# A nanobody at the helical face of TON_1344

A tryptophan sits on a helix of the UPF0200 protein TON_1344 from *Thermococcus onnurineus*, with acidic residues before it and lysines after. A nanobody (VHH) is modelled against this surface. Every structure and effect described here is computed, without experimental confirmation.

Target: MIIIVTGMPGSGKSKIVKEFEKRGVPSVSMGDVVREETAKRGLELTKENVAKVSIRLRQELGQNAVAKLAVEKVRELLRKNKVVVIDGVRSLDEVGTFRSAFPGEEIIIVAVHTPPHMRFERLKARGRHDDPQSWEDFEERDWKELKFGIGNVIAMADYMIVNDCPKEEYERRVQELVEKILAEH

Starting nanobody: QVQLQESGGGLVQAGGSLRLSCTTSGFTLSDALLSWFRQAPGEEREFVGRIIGYSGTARYADSVKGRFTISRDNAKNTFYLQMNSLKTEDTAVYYCAAEIYGDIGEYWGQGTQVTVSS

Predicted complex (target, then binder):
């Protein structure tokens, strides 16, 4: 079984991935695939180089380039595990790549929704170098995520969790969701 | 077919104003992220400003903030760069560009020359 975890930046999807990991479910990060490819090309793992490699991969292999590279990592994990999580899927083309590569596997999409203003405040409070510092910057970054098709993946989710509440309540909702998914599948 | 074409470039004195137009076809402005870039001789292409088509939210490079304004007219499929308080450092070829929802490509105009004389 493959579980795809998706959500807009700042939505809190990492808590879902961590909860699966606590239960012994391994994960593949689409971002880690790009970082590994960056290193493979002999480049330093800077944000600039990773972004350049991400664009170049799509020019070379199409919109689903990162998913095509991730298939080998997912296949390796499925040899030893019944369930694998994929974090950071951004388009239905990428979902289709995993369906084509693993025709015998059930694919479950889990989405996180958080209102845009809440996501902005969380990212601003986090204050990483690459986090948005203004609403204008935040809205542009959201637009670029939507351009890639993440809105379509979220809309086609089998499970949806809303993160519009205090951290402790969200963590409880995540635990219940993960338990439900693993019990039903 | 997606097409973009700049117009309105020319020679202007420092302190003056100029308005560039980008006429578009093959997409709806509300579906796009609309940008202006510039390139001076011997330099790399530089970001000037960007507007989100559906919201009208705009962002500018620090070098042009408060002097340049991007706007759009959906009925004419045209977006604009209003350049005020021009400096000789603003001399460049100006390009309009678009990124469109559901399209992996970036689309560019041919460029228009802006020359600011002292």
């Amino acid at each position: 079984m493959i579980i795809i975890v998706t959500g807009m930046p700042g939505s809190g999807k990492s808590k879902i991935v961590k909860e699966f990991e606590k239960r012994g479910v391994p994960s593949v990060s689409m971002g880690d695939v790009v970082r590994e490819e960056t290193a493979k090309r002999g480049l330093e793992l800077t944000k600039e180089n990773v972004a350049k490699v991400s664009i170049r991969l799509r020019q070379e292999l199409g919109q689903n380039a990162v998913a095509k590279l991730a298939v080998e990592k997912v296949r390796e994990l499925l040899r030893k595990n019944k369930v694998v999580v994929i974090d950071g899927v951004r388009s239905l083309d990428e979902v289709g790549t995993f369906r084509s590569a693993f025709p015998g596997e059930e694919i479950i999409i889990v989405a996180v929704h958080t209102p845009p203003h809440m996501r902005f405040e969380r990212l601003k409070a986090r204050g990483r170098h690459d986090d948005p510092q203004s609403w204008e910057d935040f809205e542009e970054r959201d637009w670029k995520e939507l351009k890639f098709g993440i809105g379509n993946v979220i809309a086609m989710a089998d499970y949806m969790i809303v993160n519009d509440c205090p951290k402790e309540e969200y963590e409880r909702r995540v635990q219940e969701l993960v338990e439900k998914i693993l019990a039903e599948h | 077919q997606v097409q973009l074409q700049e117009s309105g470039g020319g020679l202007v004195q420092a302190g003056g104003s100029l308005r560039l137009s980008c006429t578009t076809s093959g997409f709806t402005l509300s579906d796009a992220l609309l940008s202006w870039f510039r390139q001076a001789p011997g330099e790399e292409r530089e970001f000037v400003g960007r507007i989100i088509g559906y919201s009208g939210t705009a962002r500018y490079a620090d070098s042009v903030k408060g002097r340049f304004t991007i706007s759009r007219d959906n009925a004419k499929n045209t977006f604009y760069l209003q350049m005020n308080s021009l400096k000789t450092e603003d001399t460049a070829v100006y390009y309009c560009a678009a990124e469109i929802y559901g399209d992996i490509g970036e689309y560019w105009g041919q460029g228009t020359q802006v020359t600011v004389s002292s």

Numbering is sequential along each chain and follows no antibody scheme. Initially, the binder's CDR1 lies against that tryptophan, Trp143, while CDR2 faces target Glu136 to Glu140 and CDR3 meets target Leu146 and Lys147. Each step modifies the working design, the best so far.

## 1. A32G

Binder Ala32, in CDR1, grazes target Trp143. Variant A32G behaves as a slightly improved binder in the prediction and is kept. Glycine makes equally little contact, so the gain may come from backbone freedom or reduced crowding.

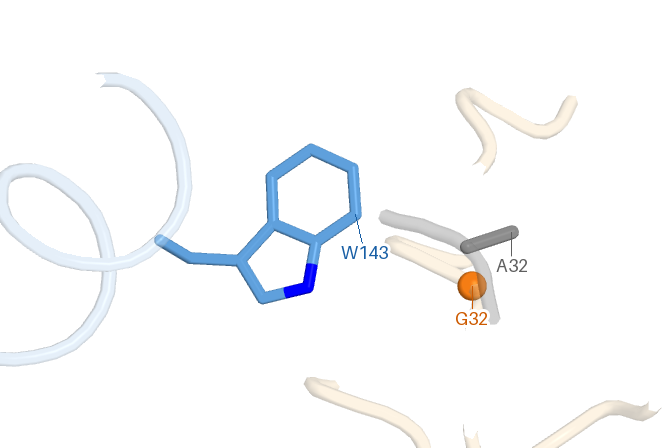
A32G beside target Trp143, with the old side chain gray, the new one orange and the target blue. These views use one predicted model apiece and draw its polar contacts as dashes; the text counts only contacts that most of the models share.

## 2. I100E

Binder Ile100, in CDR3, lightly brushes target Trp143 and Lys147. Versus the working design, I100E is predicted to bind far worse and is dropped. No reliable pose emerges. A charge may disrupt nonpolar packing that supports the loop.

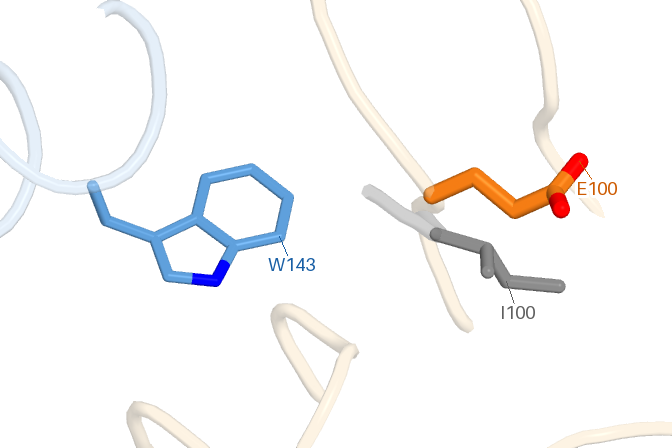
I100E and target Trp143, with the old binder laid onto the new pose.

## 3. I104P

Binder Ile104, in CDR3, has marginal contact with target Lys147. Checked in silico, I104P looks like a wash and is not adopted. Proline remains peripheral, which may explain the tolerance, although binder Tyr101 gains packing and a hydrogen bond with target Trp143.

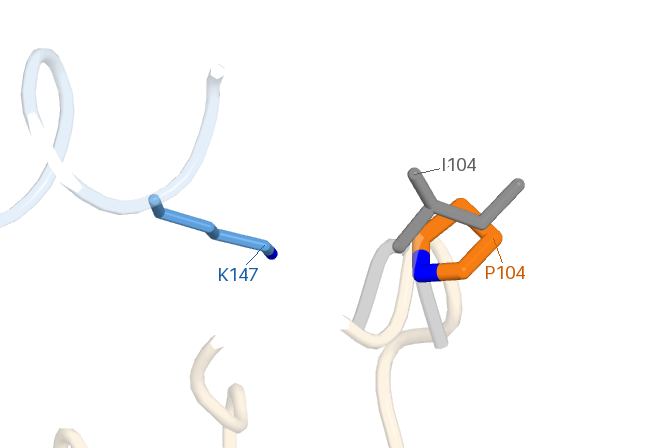
I104P beside target Lys147.

## 4. L33M and T57Y

Binder Leu33, in CDR1, rests against target Glu140, Trp143 and Lys144. Binder Thr57, in CDR2, contacts target Glu136 and Glu139, hydrogen-bonding to the latter. For L33M with T57Y, the model reports greatly impaired binding, and both changes are discarded.

Methionine keeps leucine's partners, while tyrosine lies against target Trp135 and Glu139 without the hydrogen bond. Binder Tyr54 leaves target Trp143, though other contacts form elsewhere. These losses may matter, but neither change can be blamed individually.

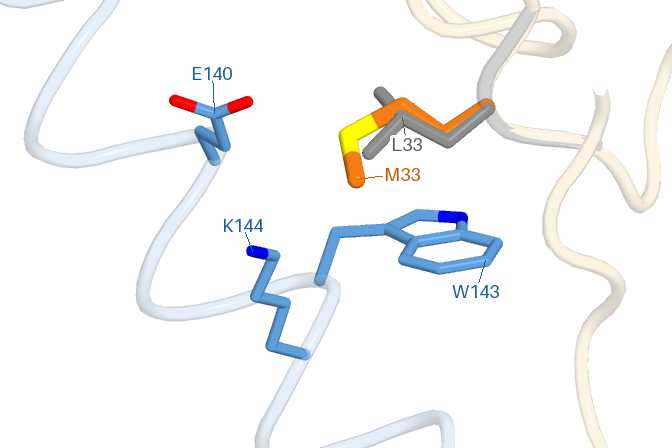
L33M and target Glu140, Trp143 and Lys144, with the old binder laid onto the new pose.

## 5. G102L

Binder Gly102, in CDR3, scarcely reaches target Lys147. Grafting G102L onto the working design improves its predicted grip, and the change stays. Leu102 forms a backbone-to-backbone hydrogen bond with that lysine, against which binder Glu99 now packs. Replacing flexible glycine probably steadies the loop in a shape suited to this bond.

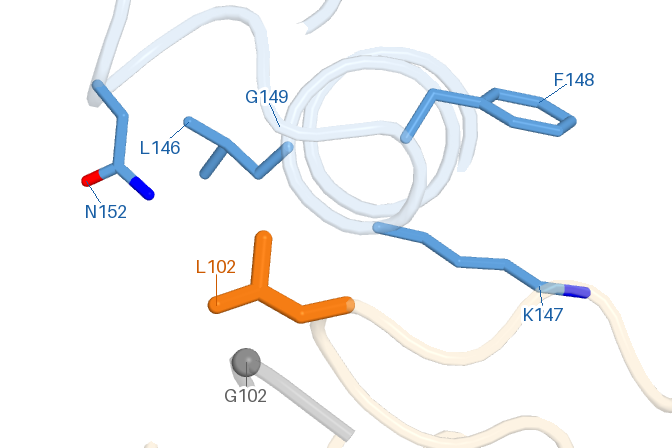
G102L with target Leu146, Lys147, Phe148, Gly149 and Asn152.

## 6. L33I

Binder Leu33 now contacts target Glu140 and Trp143. Variant L33I behaves as a severely compromised binder in the model and is rejected. Isoleucine retains only the tryptophan contact, and binder Thr57, Glu99 and Ile104 lose packing too. Branching nearer the backbone seems to fit this central position poorly.

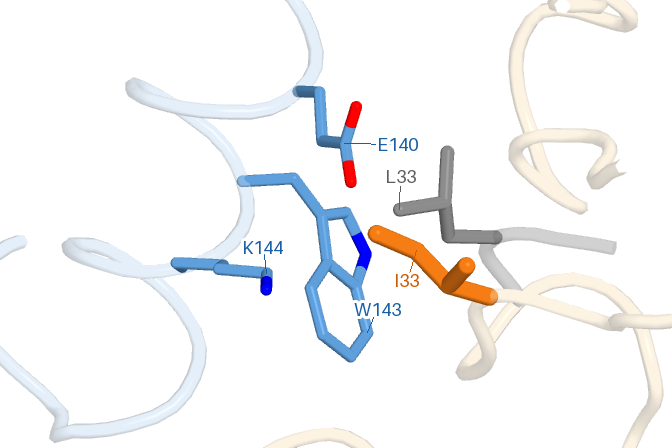
L33I with target Glu140, Trp143 and Lys144.

## 7. D103W

Binder Asp103, in CDR3, skims target Lys147. Versus the working design, D103W is expected to bind far worse, so aspartate stays.

The new tryptophan lies against target Ile55, Arg58, Gln63 and Phe148 and hydrogen-bonds to Gln63. However, the pose shifts, and binder Leu33 and Arg50 lose their packing against target Glu140. The added contacts apparently fail to compensate for disturbing the original fit.

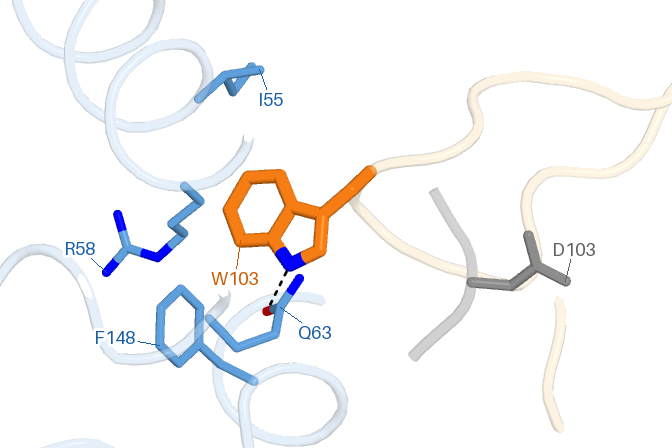
D103W and target Ile55, Arg58, Gln63 and Phe148, with the old binder laid onto the new pose.

## 8. Y101L

Binder Tyr101, in CDR3, leans on target Leu146. Checked in silico, Y101L looks like a slight upgrade and is carried forward. Leucine reaches both target Trp143 and Leu146, plausibly fitting this nonpolar patch better. Elsewhere, binder Arg59 gains a salt bridge to target Asp137, while binder Leu33 and Glu99 lose some packing.

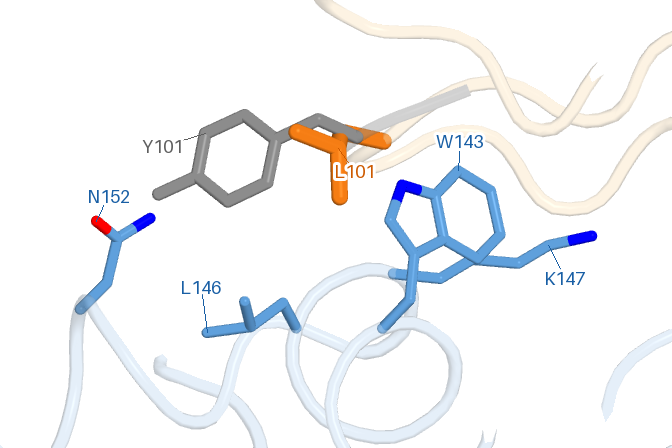
Y101L with target Trp143, Leu146, Lys147 and Asn152.

## 9. I104P and G105N

In CDR3, binder Ile104 now packs against target Gln63, and binder Gly105 grazes target Lys147. For I104P with G105N, the model reports slightly improved binding, and both changes are kept.

Neither new residue makes much contact, and binder Ile52 leaves target Trp143, so contacts do not explain the gain. Proline alone is neutral in step 3, but in a different background, which leaves asparagine's share uncertain.

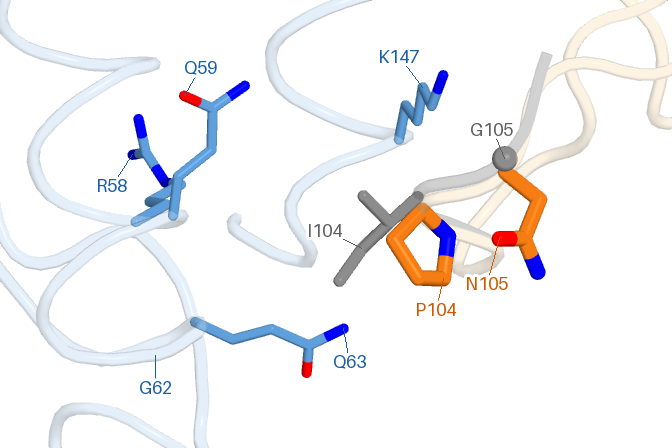
I104P and G105N with target Arg58, Gln59, Gly62, Gln63 and Lys147.

## 10. I52N

Binder Ile52, in CDR2, rests on target Glu139. Grafting I52N onto the working design loosens its predicted grip, and isoleucine is retained. Asparagine hydrogen-bonds to that glutamate, but binder Tyr54 loses target Trp143. An exposed hydrogen bond competes with water and may be a poor exchange for packing.

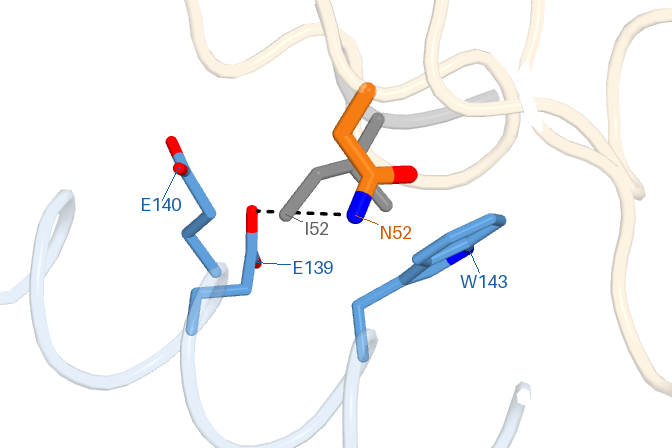
I52N with target Glu139, Glu140 and Trp143.

## 11. L102Y

Binder Leu102 pairs its backbone with that of target Lys147. Variant L102Y behaves as the working design's equal in the prediction, and leucine stays. Tyrosine preserves the hydrogen bond and adds packing against target Gly149, suggesting that the backbone matters more here than the side chain's reach.

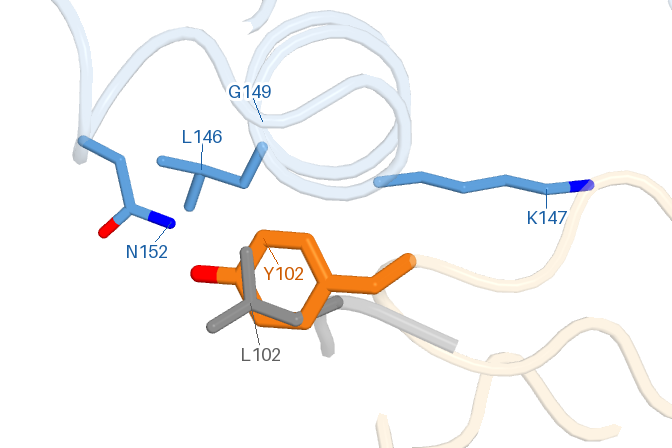
L102Y with target Leu146, Lys147, Gly149 and Asn152.

## 12. I100Y

Binder Ile100 sits at the fringe of target Trp143 and Lys147. Versus the working design, I100Y is predicted to bind worse and is set aside. Tyrosine is just as peripheral, so contacts offer no explanation. Its ring may fit poorly within the binder itself.

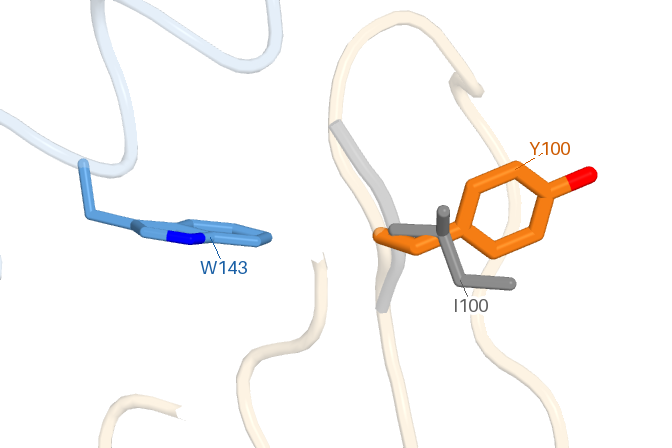
I100Y beside target Trp143.

## 13. G32L

Binder Gly32 only brushes target Trp143. Checked in silico, G32L looks like a downgrade, and glycine remains. Leucine gains no firmer contact with the tryptophan. Glycine's lead over both alanine and leucine suggests that this position favors small residues.

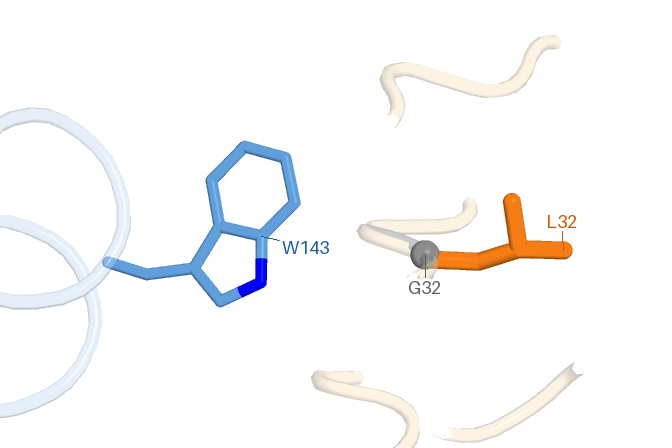
G32L beside target Trp143.

## 14. Y54I and T57Y

In CDR2, binder Tyr54 lies against target Trp143, while binder Thr57 contacts target Glu136 and hydrogen-bonds to Glu139. For Y54I with T57Y, the model reports greatly impaired binding, and neither change is kept.

Isoleucine finds no lasting contact, and the new tyrosine covers target Trp135, Glu136 and Glu139 without the hydrogen bond. The same aromatic contact and hydrogen bond disappear in step 4, suggesting that one or both matter, but T57Y is never tested alone.

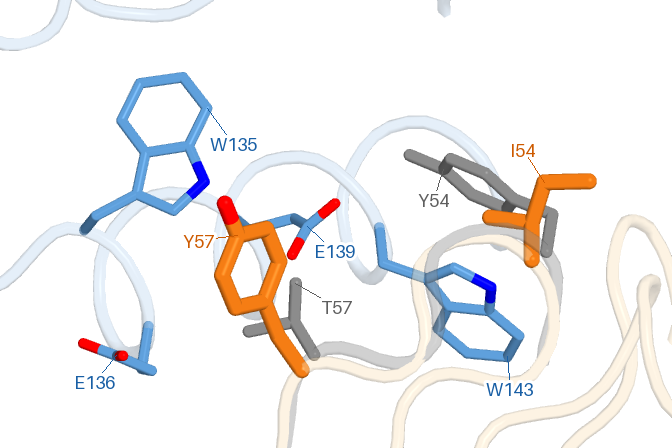
Y54I and T57Y with target Trp135, Glu136, Glu139 and Trp143.

## 15. L101Q

Binder Leu101 spans target Trp143 and Leu146. Grafting L101Q onto the working design leaves its predicted grip about unchanged, so leucine stays. Glutamine keeps that packing and hydrogen-bonds to the target backbone at Trp143 and Lys147. Binder Tyr54 loses its packing and Leu102 its backbone bond, so gains and losses may cancel.

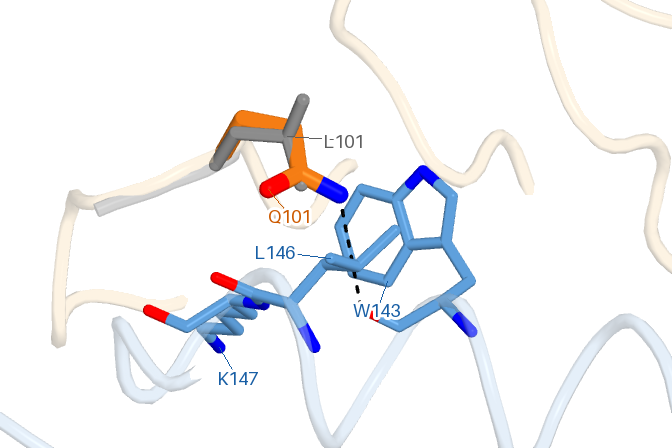
L101Q with target Trp143, Leu146 and Lys147.

## 16. S55G

Binder Ser55, in CDR2, hydrogen-bonds to target Glu139. Variant S55G behaves as a compromised binder in the model and is dropped. Glycine makes no stable contact, and binder Thr57 exchanges its side-chain bond to that glutamate for a backbone one. The paired hydroxyls probably suit the carboxylate better.

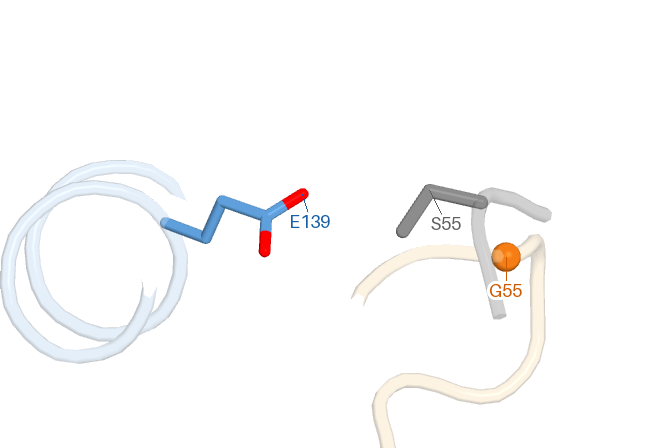
S55G beside target Glu139.

## 17. A58R

Binder Ala58, in CDR2, hardly meets target Glu136. Versus the working design, A58R is predicted to bind about equally well and is not adopted. Arginine forms no salt bridge, suggesting that positive charge merely near the acidic patch adds little.

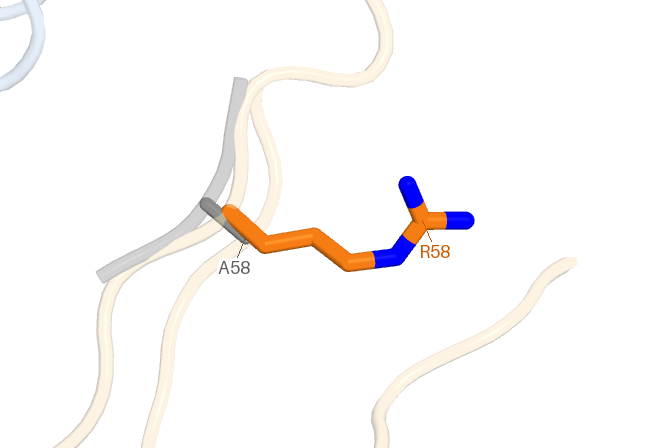
A58R, with no target residue close enough to be drawn.

## 18. I100L

Binder Ile100 has only glancing contact with target Trp143 and Lys147. Checked in silico, I100L looks like an even trade, and isoleucine stays. Leucine touches the target just as lightly. Given the glutamate and tyrosine results, an aliphatic residue here probably supports the loop.

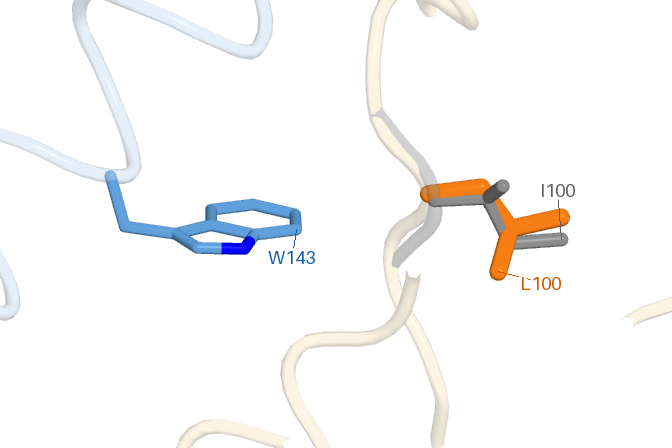
I100L beside target Trp143.

## What the target wants

The best design is the one from step 9, carrying A32G, Y101L, G102L, I104P and G105N. It is predicted to bind far better than the start, with a confidently modelled interface.

Final nanobody: QVQLQESGGGLVQAGGSLRLSCTTSGFTLSDGLLSWFRQAPGEEREFVGRIIGYSGTARYADSVKGRFTISRDNAKNTFYLQMNSLKTEDTAVYYCAAEILLDPNEYWGQGTQVTVSS

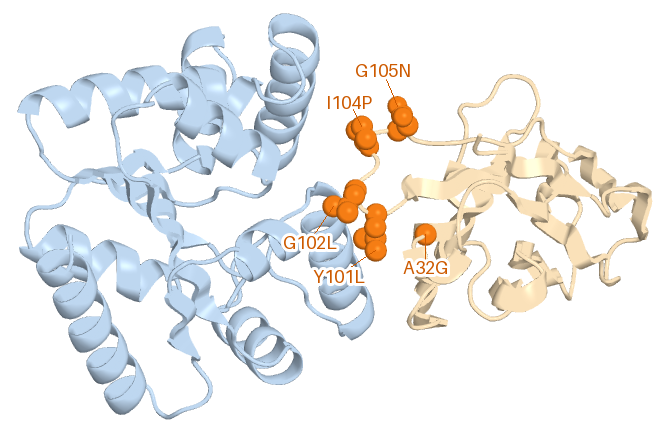
The whole final complex, with the target pale blue, the binder pale orange and side chains that differ from the start as orange spheres.

The predictions favor surrounding target Trp143 with binder Leu33, the aromatic Tyr54, Glu99 and a medium-sized side chain at 101, either leucine or glutamine. On the acidic side, they favor nonpolar packing from binder Ile52 and hydroxyls from Ser55 and Thr57 at target Glu139, with binder Arg50 and Arg59 bridging to target Glu140. On the basic side, binder Glu99 pairs with target Lys144 and Lys147, while leucine or tyrosine at binder position 102 supports a backbone bond to the latter.

At the binder's margins, the predictions favor glycine at 32 and isoleucine or leucine at 100, with a slight preference for Pro104 and Asn105 together. They disfavor isoleucine at 33, asparagine at 52, glycine at 55, both tested pairs containing tyrosine at 57, and a tryptophan at 103 that gains contacts while shifting the pose.